# Reading an antibody interface with a helical UPF0342 protein

A lysine stood out on one helix of the target, paired with a glutamate from the antibody amid a mixed surface of polar and hydrophobic side chains. The target was the UPF0342 protein SAMN02745134_01319 from Clostridiaceae, and the binder was an antibody Fv.

Target sequence: MDNVYDKAHELAKVLKSYPEVSEYREASEKIKNNADAQKIIEDFRKIQFEAYNEQMEKKQLSEDTKKKFENISNIISMNQDVAQFLTAEQKFSIIWQDIIKILTDSIGLDLNFGMK

Starting design: VH: QITLKESGPTLVKPTQTLTLTCTVSGFSQPNDLDHWIRQPPGKALEWLGVIQHNIMEKYNAAFMSRLTITKDNSKNQVVLTMNNMDPVDTATYYCARSFWLLSPLLYWGQGTLVTVSS VL: DIQMTQSPSSLSASVGDRVTITCKASQDINDQLAWYQQKPGKAPKLLIYDASSRETGVPDRFSGSGYGTDFTFTISSLQPEDIATYFCQQTNSYPYTFGQGTKLEIK

The predicted pose of the binder on its target:
């Protein structure tokens, strides 16, 4: 009989050495002591959050938010360590979302009751 | 895993307009950059252009006068429209995705061969 | 536009051999160069970016070096599954431009 926690540990063991996880960990270490890089990342995440909310509420980005994205994108493209970190993060996020989708599709539950 | 798939006609007559659709799996993020690239038989790849969500577009000047790239973010579909096709436009057409300006092409579609002949 | 000149156009080598492919840019592109692998009938796959950084999951036998205008791609010990066309691409400016490719065969 399968124990769900044993299977979760097996998955975690595979993920720990997965190339995208390793690259994300390495990129994180590279910027860990770089305050300027961390500030750029913080500003980008604020702009991402604004964009997400505008899309959910208005179905479209405002011109102000588009300009913020244009400006931060130029800054990120000029900083290789930040660009590499954000790329690694997004690649990991894709894998994580795939895993979550496998789980949610298989168990047939709507885990977002009352949301949108 | 992100997948990209090109779809559209495989045969087009000279002077006609080509419309290709790239369907990308998953969710569209504002920083996602979707590119069109083509490869004429036996020749180097040619970059056609890029679209970033609904924020900006850039085109290769050599094709700019007859090329349009649009994106439907709700369907995660990127559409290439190329007017006035000529036999020299015969190529395999690819879509590809990157995440930042001037960054490498991380994910590619399998490509679709478009033949332009009378 | 920045022209990318790649050599050789084709190459035949034995399993275990060291393979070297070169790419020259028509102007200084710093380290803004990528290498791709394309197997017959398949989509291109990114191997190397920023001249020398290996993409996620790419085996250690693949490496790149160079700066400015002259770049080198190396397979340290050729494996049977490495049969492909390899090409470089500059990411310094739009339009992106590509080398013509090197077809690698195993003898």
């Amino acid at each position: 009989m399968d124990n769900v926690y044993d299977k979760a540990h097996e998955l975690a063991k595979v993920l720990k050495s997965y190339p995208e996880v390793s690259e994300y960990r390495e990129a994180s270490e590279k910027i860990k002591n770089n305050a300027d890089a961390q500030k750029i990342i913080e500003d980008f995440r604020k702009i991402q959050f604004e964009a997400y909310n505008e899309q959910m509420e208005k179905k479209q980005l405002s011109e102000d938010t588009k300009k913020k994205f244009e400006n931060i994108s130029n800054i990120i493209s000029m900083n290789q360590d930040v660009a590499q970190f954000l790329t690694a993060e997004q690649k990991f996020s894709i894998i994580w979302q795939d895993i979550i989708k496998i789980l949610t599709d298989s168990i047939g539950l709507d885990l977002n009751f009352g949301m949108k | 895993q992100i997948t990209l798939k090109e779809s559209g006609p495989t045969l087009v007559k000279p002077t006609q307009t080509l419309t290709l659709t790239c369907t990308v799996s998953g969710f569209s993020q504002p920083n996602d950059l979707d590119h069109w690239i083509r490869q004429p038989p036996g020749k180097a790849l040619e970059w056609l252009g890029v679209i970033q969500h609904n924020i900006m577009e850039k085109y290769n000047a050599a094709f700019m006068s007859r090329l349009t790239i649009t994106k439907d973010n709700s369907k995660n579909q990127v559409v290439l429209t190329m007017n006035n096709m000529d036999p020299v436009d015969t190529a395999t057409y690819y879509c590809a995705r990157s995440f930042w300006l001037l960054s490498p092409l991380l994910y590619w579609g399998q490509g679709t061969l478009v033949t332009v002949s009378s | 536009d920045i022209q990318m000149t790649q050599s050789p156009s084709s190459l035949s080598a034995s399993v275990g051999d060291r393979v070297t492919i070169t790419c020259k840019a028509s102007q200084d592109i710093n380290d803004q160069l990528a290498w791709y692998q394309q197997k017959p009938g398949k989509a291109p796959k990114l191997l190397i970016y920023d001249a020398s950084s290996r993409e996620t999951g790419v085996p250690d036998r693949f490496s790149g070096s160079g700066y400015g205008t002259d770049f080198t791609f190396t397979i340290s010990s050729l494996q049977p599954e490495d049969i492909a066309t390899y090409f470089c691409q500059q990411t310094n400016s739009y339009p992106y431009t590509f080398g013509q490719g090197t077809k690698l065969e195993i003898k």

Every structure here was a computed model, and every effect on binding was predicted from those models rather than measured. Residues are numbered sequentially along each chain, not by an antibody scheme.

At the start, heavy-chain CDR-H1 and CDR-H2 lay around target F69, while CDR-H3 reached from target S73 to I94. The light chain added mostly polar contacts, including the salt bridge to that lysine, target K91. Each mutant was made from, and compared with, the best design so far, called the reference.

## 1. Heavy-chain N31I

Heavy-chain N31, in CDR-H1, hydrogen-bonded to target Q90. Relative to the reference, N31I made the predicted interaction neither stronger nor weaker, and the asparagine stayed.

The isoleucine rested against target F44 and Q90, but its side chain could not hydrogen-bond, and neighboring heavy-chain D32 also lost its bond to Q90. The added packing may have roughly paid for the lost polar contacts.

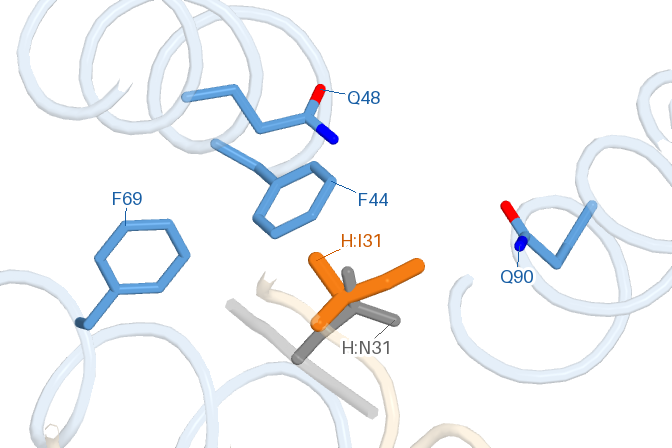
Heavy-chain N31I, with the old side chain in gray, the new one in orange, and target F44, Q48, F69 and Q90 in blue. Throughout, dashed lines are the polar contacts of just the one model drawn; the description keeps to bonds found in a majority of the models.

## 2. Heavy-chain W100N

In CDR-H3, heavy-chain W100 lay against target F44, I76, A83 and L86 and hydrogen-bonded to T87. W100N seemed to help predicted binding, and this mutant became the reference.

The asparagine kept the T87 bond and the A83 contact and added a hydrogen bond to the A83 backbone. The other hydrophobic contacts disappeared, as did the bond from heavy-chain N31 to target Q90. A compact amide perhaps fitted against this helix more comfortably than an indole, since a large ring can touch many neighbors and still crowd them.

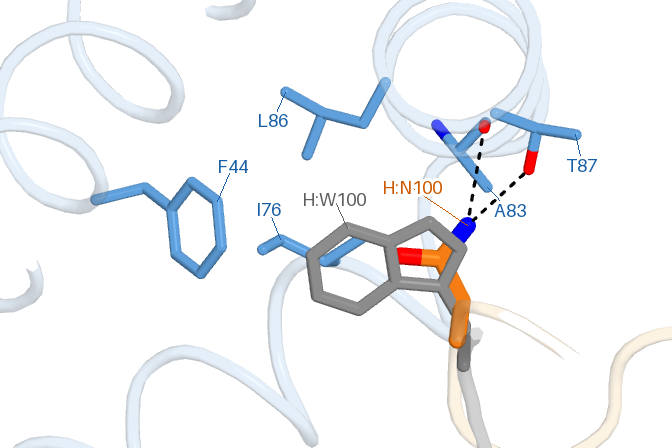
Heavy-chain W100N beside target F44, I76, A83, L86 and T87.

## 3. Heavy-chain F99L

The adjacent CDR-H3 residue, heavy-chain F99, pressed against target Q90 and I94. The predicted consequence of F99L was greatly weakened binding, so the phenylalanine was retained.

The mutant could not be placed reliably on the target, leaving no new contacts to interpret. Leucine is also hydrophobic, which suggests that the reach or flat face of the ring mattered.

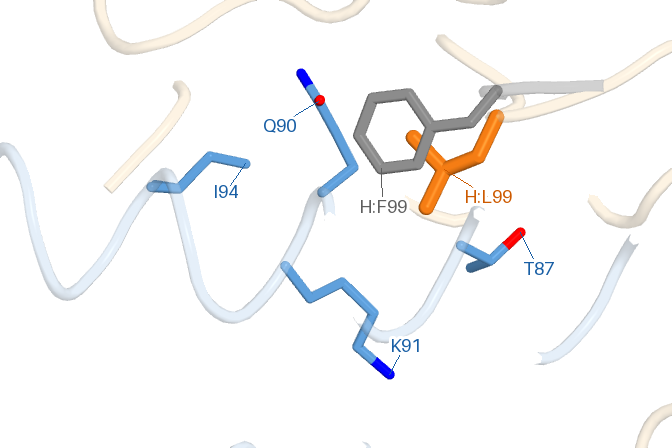
Heavy-chain F99L laid onto the reference pose, with target T87, Q90, K91 and I94.

## 4. Light-chain E55Q

Light-chain E55, in CDR-L2, formed the salt bridge with target K91 but also sat near the like charge of target E23. After E55Q, the binder showed a large loss in computed affinity relative to the reference, and the mutation was dropped.

No trustworthy bound arrangement emerged. Glutamine has nearly the shape of glutamate without the charge, so the attraction to K91 was probably worth much more than any relief from repulsion by E23.

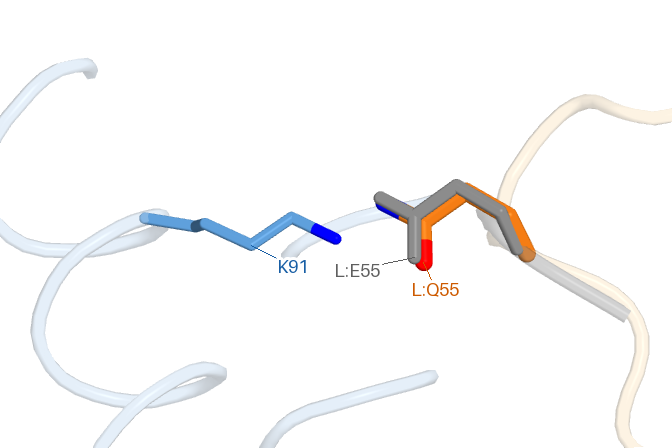
Light-chain E55Q laid onto the reference pose, with target K91.

## 5. Heavy-chain L101T

Heavy-chain L101, in CDR-H3, rested on target S73 and N74. The L101T mutant was predicted to bind far less tightly than the reference and was set aside.

Its position on the target was too uncertain to read. A hydroxyl might seem a good match for polar neighbors, but threonine is shorter and branches close to the backbone, so it may have failed to cover the same surface.

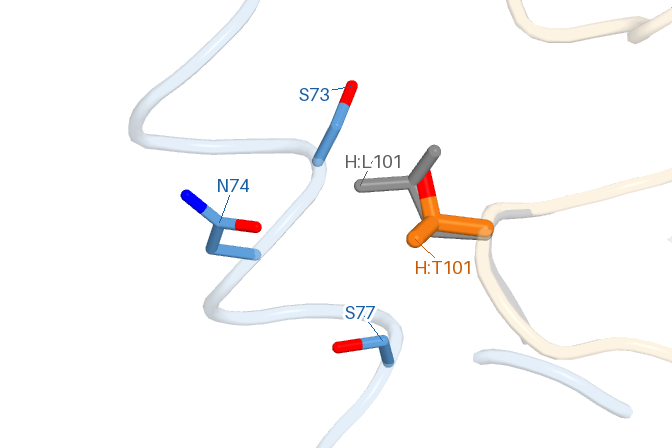
Heavy-chain L101T superimposed on the reference pose, near target S73, N74 and S77.

## 6. Heavy-chain L101Y

The same leucine, lying on target S73 and N74, was next exchanged for tyrosine. With L101Y, modelled affinity fell steeply, and leucine remained.

Again there was no dependable structure to inspect. Since both a smaller and a larger replacement fared badly, the position seemed to suit leucine's size and shape. Both replacements also carried a hydroxyl, however, so size and polarity could not be separated.

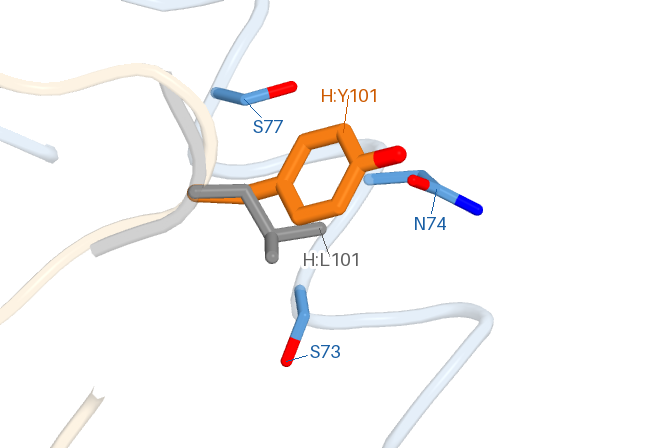
Heavy-chain L101Y superimposed on the reference pose, near target S73, N74 and S77.

## 7. Light-chain T56E

Light-chain T56, in CDR-L2, touched target P19 and hydrogen-bonded to E23. Compared with the reference, T56E made the predicted interaction weaker, and it was not kept.

The glutamate lay against P19 and E23, replacing the hydrogen bond with a close approach of negative charges. That repulsion, next to the already acidic light-chain E55, was the likely cost. New contacts from heavy-chain P30, N54 and M56 to target Q48, Q55 and E70, respectively, did not compensate.

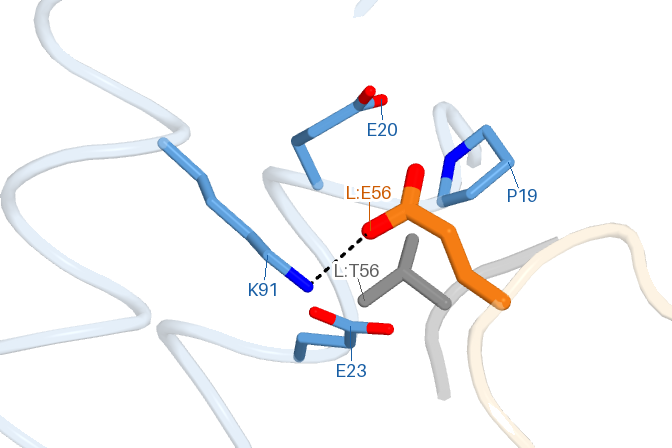
Light-chain T56E with target P19, E20, E23 and K91.

## 8. Heavy-chain N54D

Heavy-chain N54, in CDR-H2, only grazed target K66. N54D appeared to help binding in the predictions and was carried forward with heavy-chain W100N as the new reference.

The aspartate merely brushed target L61 and K66, so direct contacts did not explain the gain. A longer-range attraction to the positive charge of K66 was plausible, although no salt bridge appeared.

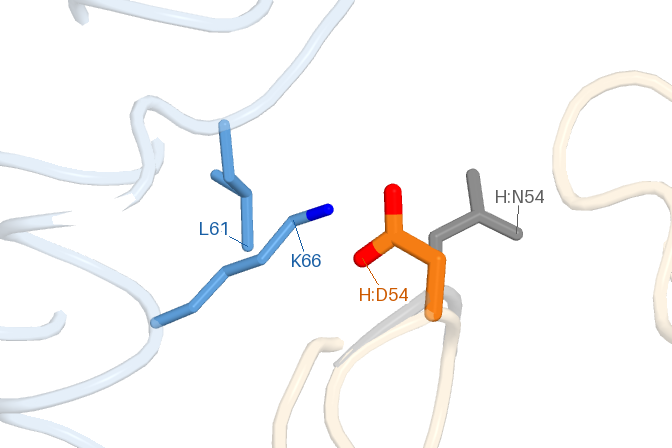
Heavy-chain N54D near target L61 and K66.

## 9. Heavy-chain D54Y

The new heavy-chain D54, in glancing contact with target L61 and K66, was then changed to tyrosine. The computed consequence of D54Y was weakened binding, so the aspartate stayed.

The tyrosine lay along target K59, Q60 and L61 and hydrogen-bonded to the K59 backbone, while its own backbone bonded to K66. Heavy-chain F27 also gained contacts with target S93, I94 and Q97. Against this, heavy-chain P30, Q52 and I55 lost their respective contacts with target F69, S73 and K66. The bulky ring may have displaced its neighbors, and the loss of negative charge may have added to the cost.

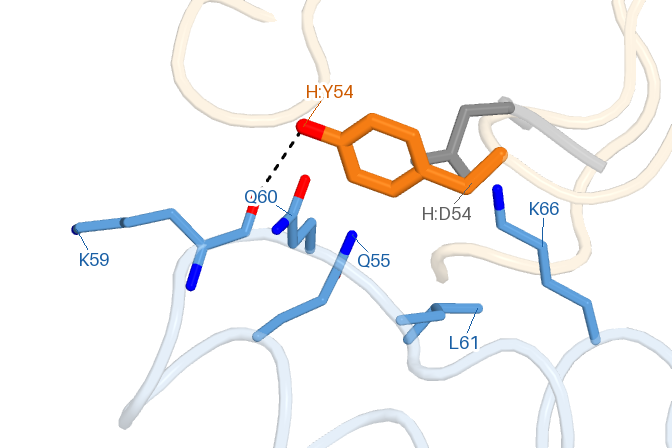
Heavy-chain D54Y with target Q55, K59, Q60, L61 and K66.

## 10. Heavy-chain P30V

Heavy-chain P30, in CDR-H1, sat against target F69. After P30V, the binder showed a large gain in predicted affinity, and this mutant became the reference.

The valine kept the F69 contact and also reached target A51. Nearby, heavy-chain F27 settled onto target S93, I94 and Q97, while heavy-chain Q52 lost its bond to target S73 and heavy-chain N100 its packing against target A83. Proline restricts the backbone, so valine probably both supplied useful hydrophobic surface and let the loop seat differently. The F27 contacts alone were no guarantee of a gain, having also appeared with heavy-chain D54Y.

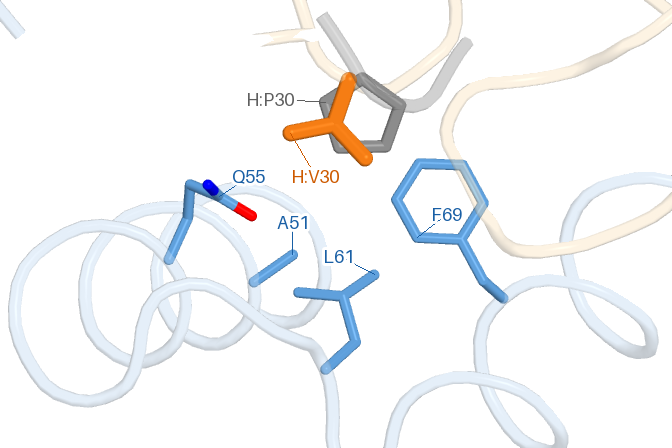
Heavy-chain P30V with target A51, Q55, L61 and F69.

## 11. Heavy-chain N31L

In this reference, heavy-chain N31 nestled against target F44 and F69 and hydrogen-bonded to Q48 and Q90. The N31L mutant was expected to bind less tightly than the reference and was not adopted.

Leucine still touched the aromatic rings but gave up the hydrogen bonds. Among other shifts, heavy-chain V30 lost contact with target A51. Isoleucine had been tolerated here earlier, when the asparagine had no bond to Q48. The amide had perhaps become harder to replace, though the two mutants differed in both side chain and background.

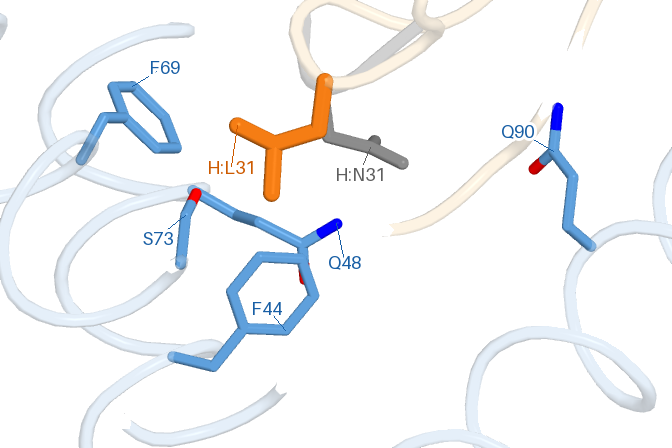
Heavy-chain N31L among target F44, Q48, F69, S73 and Q90.

## 12. Heavy-chain H53S

Heavy-chain H53, in CDR-H2, leaned on target L61. With H53S, predicted affinity was about preserved, and the reference kept its histidine.

The serine hydrogen-bonded to target Q55, while heavy-chain D54 took over the packing against L61. This looked like an even exchange at a position able to serve in more than one way.

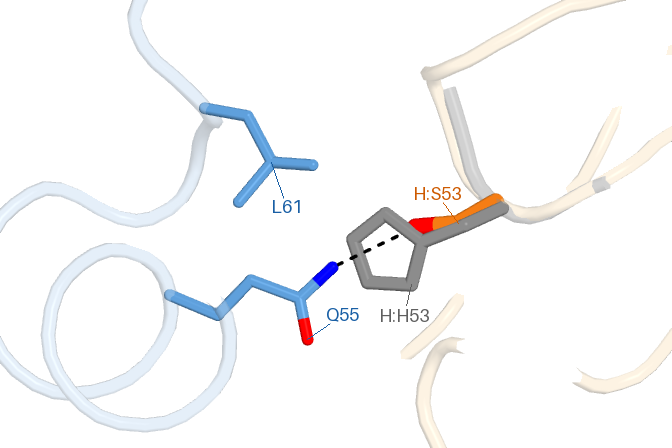
Heavy-chain H53S beside target Q55 and L61.

## 13. Light-chain Q32Y

Light-chain Q32, in CDR-L1, made only faint contact with target Q80. Relative to the reference, Q32Y made the modelled interaction weaker, so the glutamine remained.

The tyrosine did settle against Q80, and heavy-chain N100 regained its packing with target A83. However, heavy-chain F27 lost target S93 and I94, and heavy-chain N31 lost target F69. Extra bulk on the light chain may have tilted the antibody enough to loosen CDR-H1.

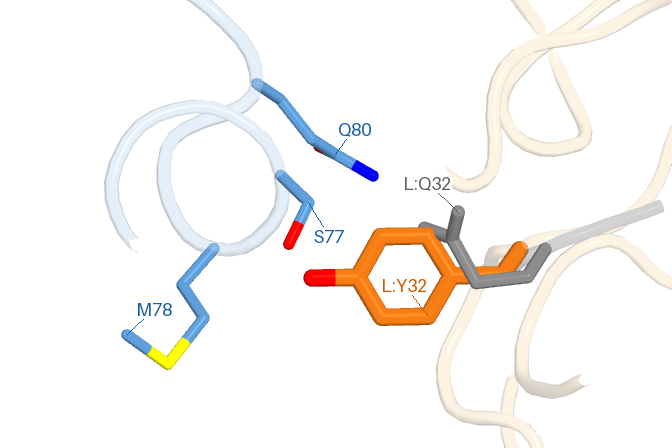
Light-chain Q32Y with target S77, M78 and Q80.

## 14. Light-chain Y49G

Light-chain Y49, a framework residue, lay against target Q84. Y49G seemed to hurt predicted binding and was not carried forward.

Glycine made no consistent contact with the target. Heavy-chain F27 and N31 lost the same contacts as in the previous mutant, while heavy-chain N100 and light-chain T56 gained packing against target A83 and E23, respectively. The tyrosine probably both covered Q84 and helped set the angle of the antibody.

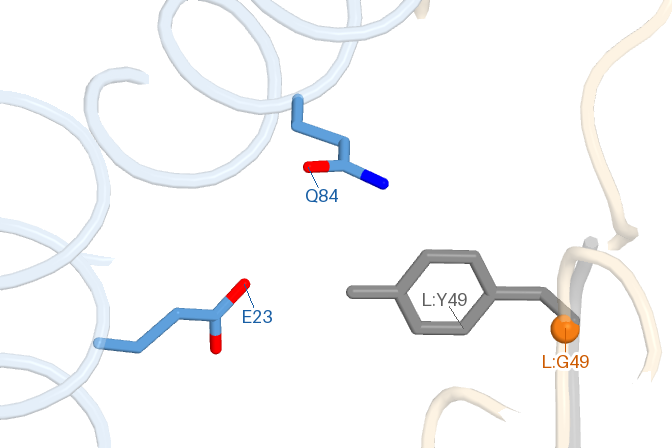
Light-chain Y49G near target E23 and Q84.

## The final design

The best design overall was the tenth mutant, which carried heavy-chain P30V/N54D/W100N with an unchanged light chain. It was predicted to bind far better than the start, and its interface was modelled with confidence.

Final sequence: VH: QITLKESGPTLVKPTQTLTLTCTVSGFSQVNDLDHWIRQPPGKALEWLGVIQHDIMEKYNAAFMSRLTITKDNSKNQVVLTMNNMDPVDTATYYCARSFNLLSPLLYWGQGTLVTVSS VL: DIQMTQSPSSLSASVGDRVTITCKASQDINDQLAWYQQKPGKAPKLLIYDASSRETGVPDRFSGSGYGTDFTFTISSLQPEDIATYFCQQTNSYPYTFGQGTKLEIK

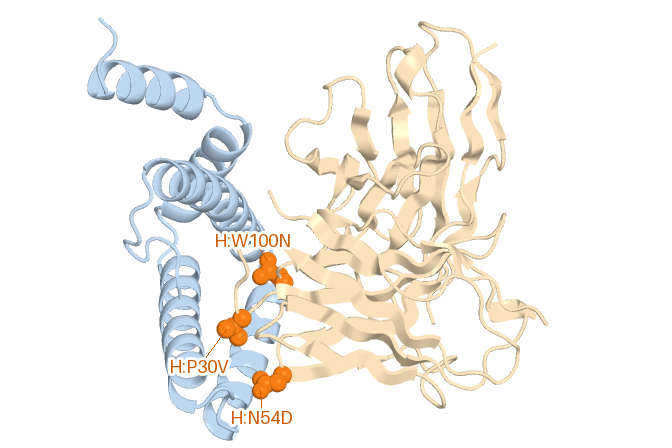
The whole final complex, with the target in pale blue, the binder in pale orange, and the side chains of heavy-chain P30V/N54D/W100N as orange spheres.

## What this target wants from a binder

The predictions depended most heavily on an aromatic ring at heavy-chain 99 against target Q90 and I94, a leucine at heavy-chain 101 against target S73 and N74, and a negative charge at light-chain 55 facing target K91. They also strongly favored valine over proline at heavy-chain 30, beside target A51 and F69.

Around these anchors, they favored compact polar side chains. On the heavy chain, these were N100 for target A83 and T87, N31 for target Q48 and Q90 in the final background, and D54 near target K66. On the light chain, T56 suited target E23, while the larger framework Y49 was worth keeping against target Q84. Heavy-chain 53 accepted either histidine or serine.

The predictions argued against disturbing the anchors, adding another acid beside target E23, or placing bulky rings at heavy-chain 54, heavy-chain 100 or light-chain 32. At each of those three positions, the ring touched more of the target locally, yet a smaller polar residue gave better predicted binding.